The surface that this nanobody covered on UPF0251 protein Ana3638_07115, a bacterial protein, was built from β-strands, the loops beside them and a small part of a helix. All structures and binding outcomes described here were computed predictions, and none was measured.

Target sequence: MPRSAKCRKVCAEFDHKVFTPEDNRLGYIVLSVDELEALRLCDLEDLEQEDAAKKMGISRGTFQRILYSGRHKTVEALCDGKGILVQGGNYEITERDCHCDFGCKRCKKQP

Starting nanobody: QVQLQESGGGLEQAGDSLRLSCAASGLTVPVLAAGWFRQAPGKEREFVAYIIPSVGIPYYTNSVKGRFTISRDNAKNTVYLQMNSLKPEDTAVYYCARAVGDTIGPSESDYDYWGQGTQVTVSS

The predicted pose of the binder on its target:
């Protein structure tokens, strides 16, 4: 089954984060919340795509499409000098503990 | 069908103020940006301003900074352009636009829906 879920599970609240270059005359690329979660799980937390897809409640194929879209948008913004607005996407917020227990390097925060 | 309706255009004297409104109907997805463009006789349509409705961040072309203010009322799906200290150079047809894709910016290609335009004429 290549795809089964319409709503992606997201461990963190990313909505309405805004990243603006020093000169913002060129506008913004819109990165969806599910795209940013895929990037976080795979490229920041170093999870294998299969494991990251499980955390998002989607197939690996669907995860890869979301991941590649997110990577493209991020690099386009950086290369073109555009800002990034994190907004939208098809997702629901989940409890953080199940994603953080997957070996996330960022979840081991010391006081 | 998405429809954008501008209102508030008219004839004004230099130094006066005018407020344009643009109401949207038929939108089924969130709006990423709402913008205003203008086209003077014999010239290409040019960017005036946009606002990002979700966060309220505006952006203006240099020639209108400090004189024009873009704002929104999300409950009414309406965007406004308050035009103060009008100059004869502001004479144009003003078009509102909405972006629903993946980009926000000052280019016409960033916008998916367009209004019919409202005439603003500023006499010296």
């Amino acid at each position: 089954m290549p795809r089964s879920a319409k709503c992606r599970k997201v461990c963190a609240e990313f909505d309405h984060k805004v990243f603006t270059p020093e000169d913002n005359r060129l506008g913004y690329i819109v990165l969806s919340v599910d795209e940013l979660e895929a990037l976080r799980l795979c490229d920041l937390e170093d999870l294998e795509q299969e494991d990251a897809a499980k955390k998002m409640g989607i197939s690996r194929g669907t995860f890869q499409r979301i991941l590649y879209s997110g990577r493209h948008k991020t690099v386009e913004a950086l290369c073109d000098g555009k800002g990034i607005l994190v907004q939208g996407g098809n997702y629901e917020i989940t409890e953080r503990d199940c994603h953080c227990d997957f070996g996330c390097k960022r979840c081991k925060k010391q006081p | 069908q998405v429809q954008l309706q501008e209102s508030g255009g008219g004839l004004e004297q230099a130094g006066d103020s005018l407020r344009l409104s643009c109401a949207a109907s038929g939108l089924t997805v969130p709006v990423l940006a709402a913008g205003w463009f203008r086209q003077a006789p014999g010239k290409e349509r040019e960017f005036v301003a946009y606002i990002i409705p979700s966060v309220g961040i505006p952006y203006y072309t240099n020639s209108v900074k400090g004189r024009f203010t873009i704002s929104r009322d999300n409950a009414k799906n309406t965007v406004y352009l308050q035009m103060n200290s009008l100059k004869p150079e502001d004479t144009a047809v003003y078009y509102c636009a909405r972006a629903v894709g993946d980009t926000i910016g000052p280019s016409e290609s960033d916008y998916d829906y367009w209004g019919q335009g409202t005439q603003v004429t500023v006499s010296s």

Residues were numbered sequentially along each chain, without an antibody numbering scheme. Every mutation was in the binder, and each design was made from and compared with the best sequence so far, called the parent sequence.

The first design carried L32I in CDR1, where leucine had packed against V30 on a target strand. Once this mutation was in place, the binder was predicted to bind more tightly. Isoleucine packed against the same valine, so the contacts did not explain the gain, although a side chain branched nearer the backbone may have fitted more snugly. L32I entered the parent sequence.

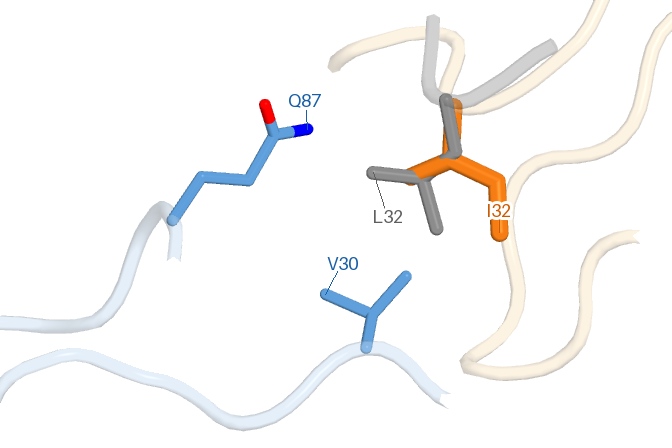
L32I beside target V30 and Q87, with the old side chain gray, the new one orange and target residues blue. In every panel, a dashed line is a polar contact in that particular model; only those that persist from model to model count as bonds in the text.

The next design combined I57Y and Y59R in CDR2 with I104R in CDR3. I57 had rested on target V18, and Y59 on target N24 and R25, while I104 had packed against target Y28 and V30 and formed a backbone hydrogen bond with Y28. For this trio, predicted binding was far weaker. No reliable bound arrangement emerged, and the design was dropped. Arginine may have suited neither the nonpolar site at 104 nor the neighborhood of the positively charged target R25, but the effects could not be separated.

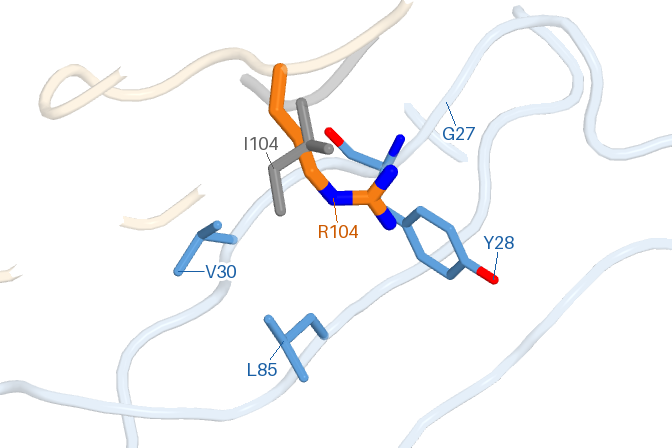
I104R laid onto the earlier design's pose, near target G27, Y28, V30 and L85.

I32P, I57K and T103S were then made together. I32 and I57 had packed on target V30 and V18, respectively, and T103 in CDR3 had only grazed target Y28, I29 and K82. The predicted effect was weaker binding, so the parent sequence stood. Proline merely brushed target Q87 and lysine target N24, while serine behaved like threonine. Nearby packing shifted too, with binder I104 no longer resting on target Y28. Losing the hydrophobic contacts with the target valines was a plausible cause.

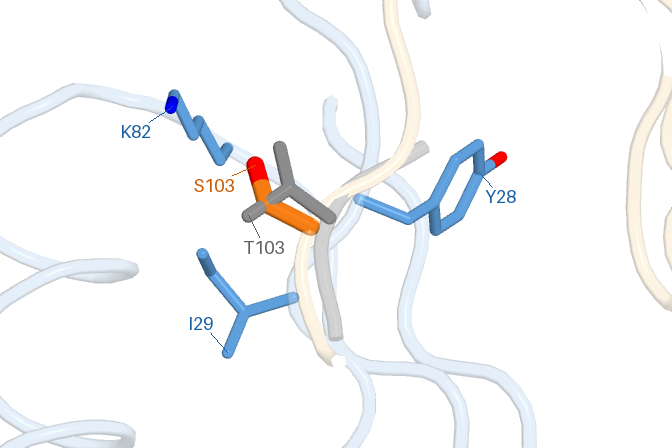
T103S near target Y28, I29 and K82.

Another design joined Y50F in CDR2 to T103V and I104Y. Y50 had lightly touched target N24, G27 and Y28, T103 had skimmed the target strand, and I104 had lain against target Y28 and V30. With these mutations, the modelled complex seemed far more loosely bound. It had no dependable docked structure and was set aside. Tyrosine may have been too bulky at 104, though either companion mutation could have contributed.

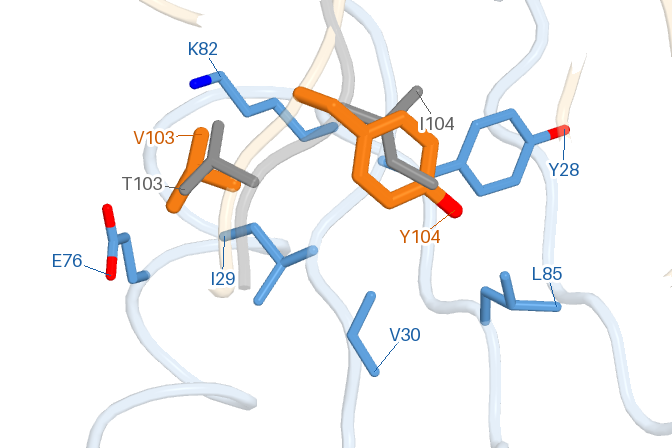
I104Y and T103V near target Y28, I29, V30 and L85.

The reversion I32L came next, with S54G in CDR2 and D102Y in CDR3. I32 had packed on target V30, and S54 had touched target H16 and hydrogen-bonded to Q87. D102 had paired its backbone with target V30 and had packed and formed a salt bridge with K73 on the target helix. In terms of predicted binding, this was a step backward, and it was not kept. Leucine still met V30, but glycine lost the bond to Q87. Tyrosine preserved the backbone pairing, packed on target I29 and K73 and hydrogen-bonded to E76. These contacts apparently did not offset some combination of the reversion, the missing polar interactions and the loss of binder I104's packing on Y28.

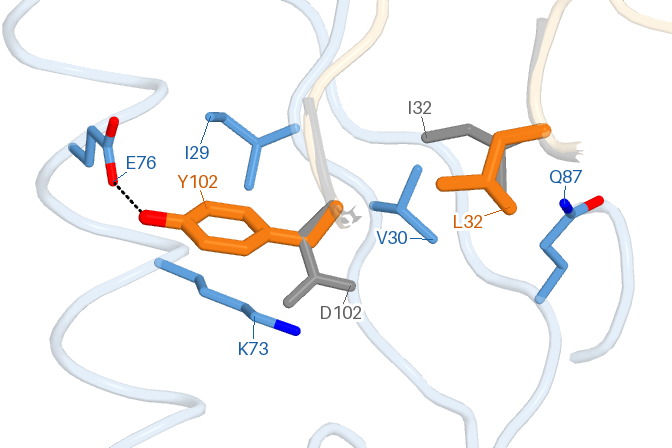
D102Y and I32L with target I29, V30, K73, E76 and Q87.

Y50W, S54R and T103V followed. Y50 and T103 had made only glancing contacts, whereas S54 had engaged target H16 and Q87. Once all three were introduced, the binder was expected to hold the target more loosely, and the parent sequence was retained. Tryptophan packed on target Y28, arginine hydrogen-bonded to target Q87 and the backbone of V86, and valine stayed peripheral. However, binder V55 lost its packing on target H16, as did I57 on target V18. The larger side chains may have made their contacts by displacing the rest of CDR2.

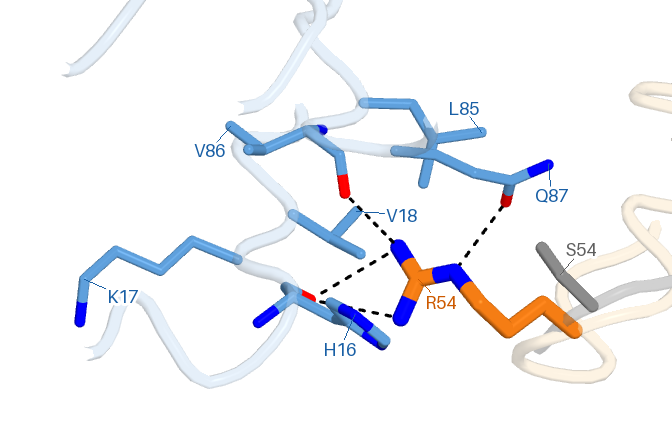
S54R among target H16, V18, V86 and Q87.

The next design altered CDR3 with D102V, T103I and P106Y. D102 had supplied the salt bridge to target K73, T103 had lain loosely along the strand, and P106 had brushed target R25 and L26. Binding of this variant was computed to be far weaker. No convincing complex was obtained, and it was discarded. Valine could not form a salt bridge, but that loss could not be distinguished from the added bulk at 103 and 106.

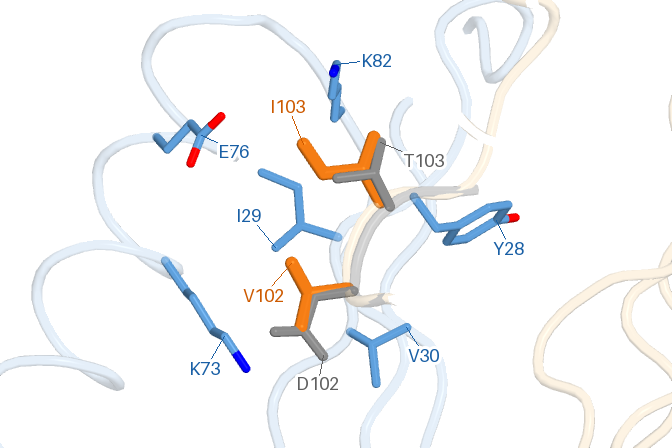
D102V and T103I near target Y28, I29, V30, K73 and K82.

D102L was then tested alone, replacing the aspartate that had engaged both the backbone of target V30 and the side chain of K73. Its expected effect was to weaken binding, and aspartate was kept. Leucine maintained the backbone hydrogen bond but lost both the salt bridge and the packing with K73. Because nothing else was mutated, this suggested that the carboxylate facing the lysine mattered in its own right.

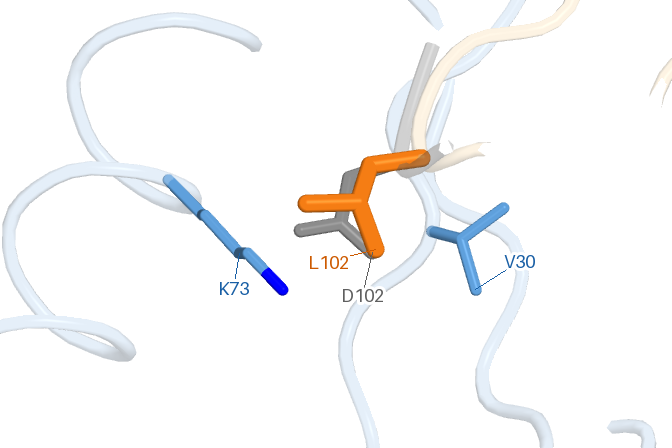
D102L beside target V30 and K73.

Another single mutation, I104F, replaced the isoleucine lying on target Y28 and V30. With phenylalanine there, the predicted complex seemed more loosely bound, so isoleucine stayed. The ring preserved the old contacts and reached target L85, while binder I52 gained packing on L85 and P106 on target R25. These contacts did not account for the decline. A rigid ring may have strained a site better matched to a compact aliphatic side chain.

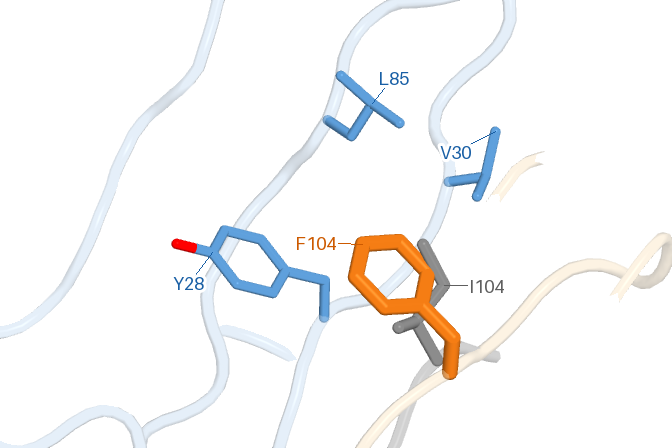
I104F against target Y28, V30 and L85.

I52M in CDR2 was combined with D110L and D112N in CDR3. I52 had packed on target Y28, and neither aspartate had made a lasting contact with the target. In terms of predicted binding, the design improved on the parent sequence. Methionine still packed on Y28, binder V55 now reached target L85, and positions 110 and 112 remained out of contact. A flexible methionine may have let CDR2 settle more closely, or removing the two charges may have affected CDR3 indirectly. All three mutations were carried forward.

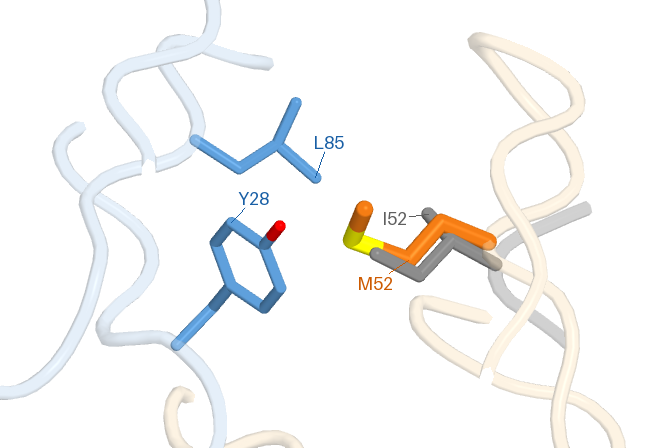
I52M beside target Y28 and L85.

The following design combined the reversion M52I with T103S and I104F. M52 had packed on target Y28, I104 on Y28 and V30, and T103 had been marginal. Once these mutations were made, the binder was predicted to bind far more loosely, and they were rejected. Isoleucine and phenylalanine both reached target L85 and serine packed on target I29, but binder V55 lost its hold on L85. Crowding around that leucine was one possible explanation, consistent with the earlier result for I104F alone.

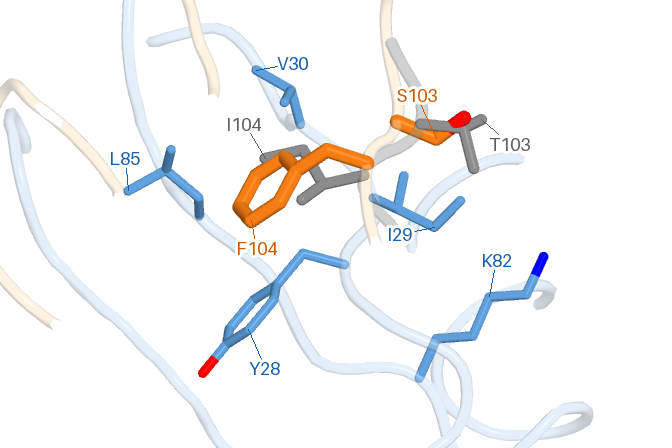
I104F and T103S with target Y28, I29, V30, K82 and L85.

Y50D changed only the tyrosine that had lightly touched target N24, G27 and Y28. For this mutation, computed binding was far weaker. The variant had no well-defined binding mode, and tyrosine was retained. Such faint contacts hardly explained so large an effect. The ring may have supported the neighboring binder loops, or a charge may have been poorly tolerated at the edge of the interface.

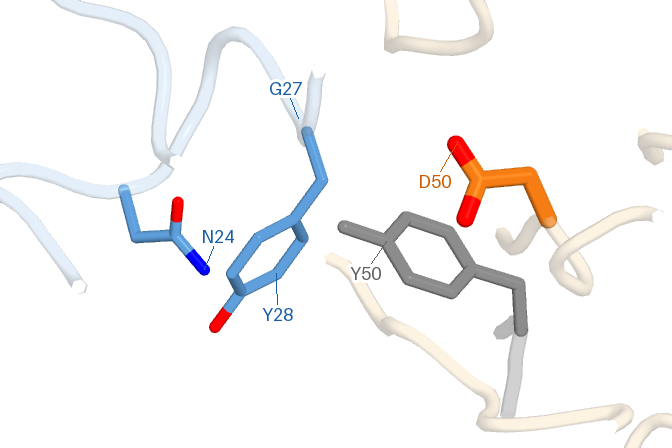
Y50D near target N24, G27 and Y28.

P30D replaced a CDR1 proline that had no persistent contact with the target. The computed effect was that binding became neither stronger nor weaker, and the parent sequence was unchanged. Aspartate grazed target Q87 and G88, and the backbone of binder V31 gained a hydrogen bond to Q87. An exposed hydrogen bond often adds little because it replaces one made to water, which may have been the case here.

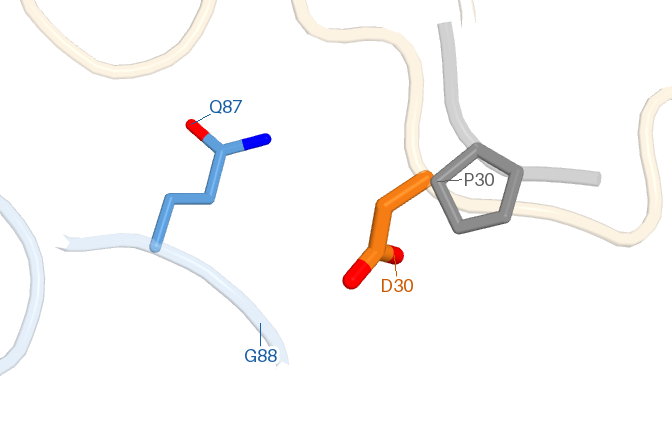
P30D near target Q87 and G88.

D102S, T103S and G105D were next combined in CDR3. D102 had been paired with target K73, T103 had skimmed the strand, and G105 had just touched target G27. With these mutations, the modelled complex seemed far more loosely bound, and none was kept. S102 retained the backbone bond to target V30 but lost K73, while S103 and D105 made only faint contacts. The missing salt bridge probably contributed, and replacing glycine may also have restricted the loop.

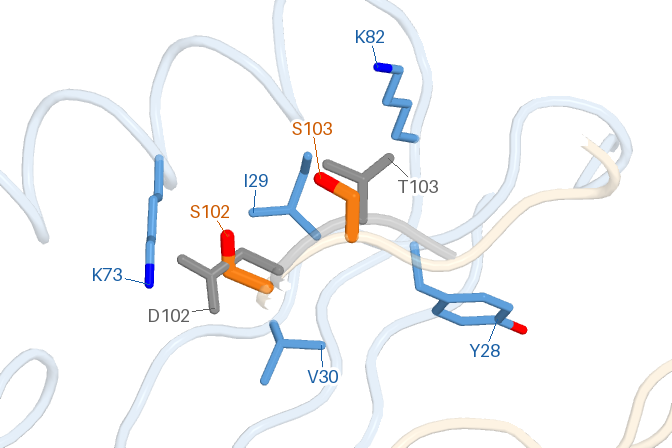
D102S and T103S near target Y28, I29, V30, K73 and K82.

T103S was then made alone, at the threonine that had grazed target Y28, I29 and K82. In terms of predicted binding, it was neither a gain nor a loss, and threonine stayed. Serine still brushed Y28 and I29. The methyl group thus seemed dispensable, suggesting that the earlier declines involving T103S arose mainly from its companions.

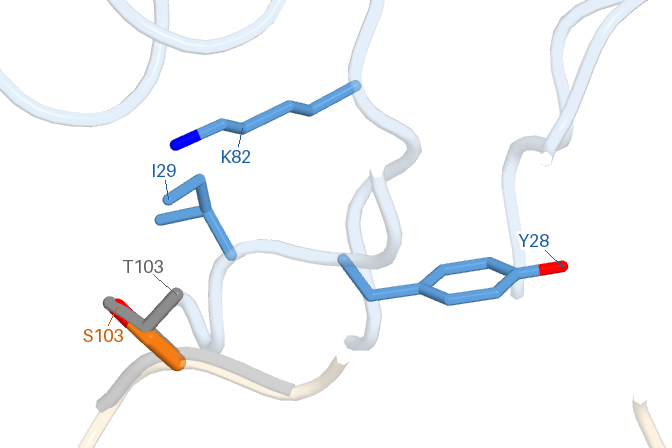
T103S alone, beside target Y28, I29 and K82.

V31N altered a CDR1 valine that had made only slight contact with target Q87. Once asparagine was in place, the binder was expected to bind far more loosely. No trustworthy complex was found, so valine was kept. The contacts offered no explanation, although the hydrophobic side chain may have helped hold CDR1 in shape.

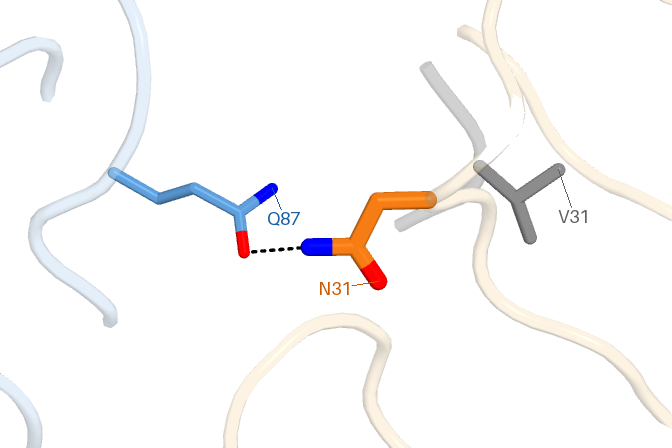
V31N near target Q87.

I32Y was combined with G105S and P106D. I32 had packed on target V30, while G105 and P106 had brushed target G27 and R25, respectively. For this combination, predicted binding was weaker, and it was passed over. Tyrosine packed on both V30 and Q87 of the target, serine remained marginal, and aspartate made no lasting contact despite the nearby arginine. The larger ring or an altered CDR3 backbone could have been responsible.

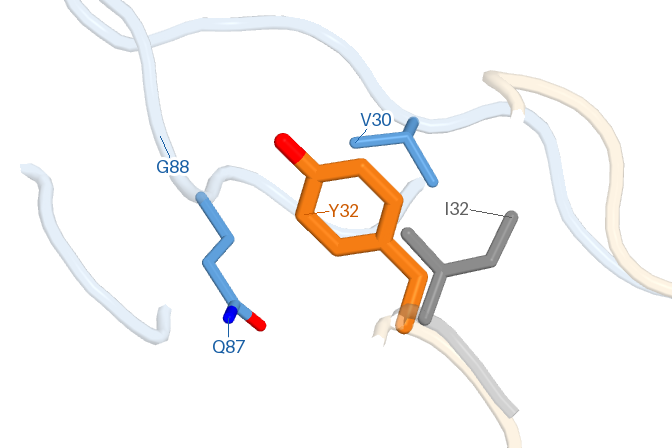
I32Y beside target V30, Q87 and G88.

P30D was then paired with T103L and Y111F. P30 and the CDR3 residue Y111 had made no regular target contacts, and T103 had grazed target Y28, I29 and K82. The predicted effect was stronger binding, and all three mutations entered the parent sequence. The backbone of binder V31 again hydrogen-bonded to target Q87, leucine made the same light contacts as threonine, and F111 stayed out of contact. Since P30D alone had made little difference, the gain presumably involved T103L, Y111F or the combination, though the contacts did not reveal how.

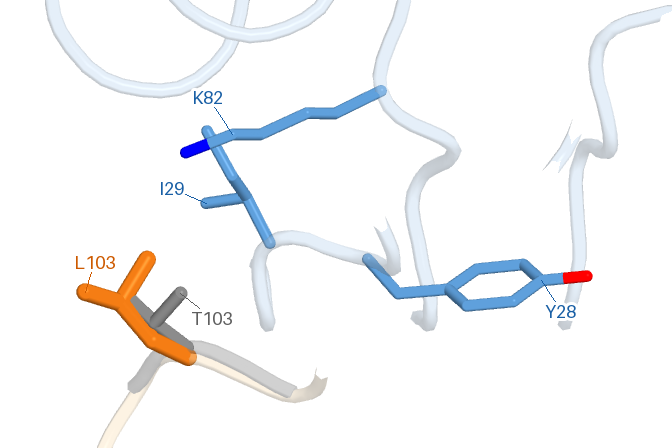
T103L near target Y28, I29 and K82.

This design was the best overall, carrying P30D, L32I, I52M, T103L, D110L, Y111F and D112N. Its interface was modelled with confidence, and its predicted binding was far stronger than that of the starting nanobody.

Final sequence: QVQLQESGGGLEQAGDSLRLSCAASGLTVDVIAAGWFRQAPGKEREFVAYIMPSVGIPYYTNSVKGRFTISRDNAKNTVYLQMNSLKPEDTAVYYCARAVGDLIGPSESLFNYWGQGTQVTVSS

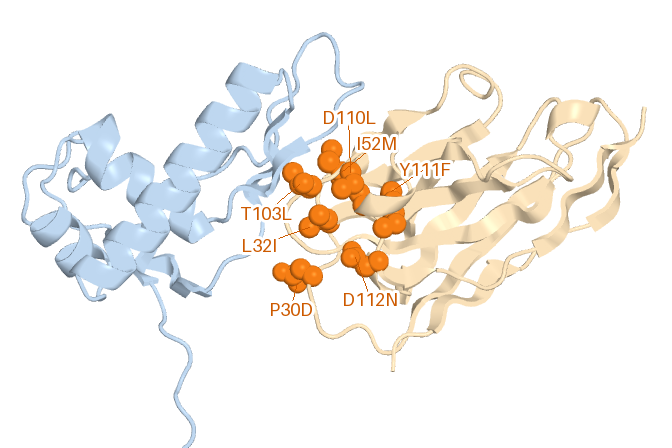
The final complex, with the target pale blue, the binder pale orange and side chains that differ from the start shown as orange spheres.

Taken together, the predictions favored a CDR3 that paired with the target strand, binder D102 bonding to the backbone of V30 and I104 to that of Y28. They preferred aspartate at 102, opposite target K73, and isoleucine at both 104 and 32, against target V30. In the best design, binder M52, V55 and I57 covered the nonpolar patch of target Y28, L85 and V18, while Y59 lay on target N24 and R25. A small polar side chain at 54 and the backbone of V31 hydrogen-bonded to target Q87. Position 103 accepted serine, and leucine in combination. The predictions argued against removing the charge at 102, placing an aromatic ring at 104, or exchanging Y50 or V31 for a small charged or polar residue, however lightly those two touched the target.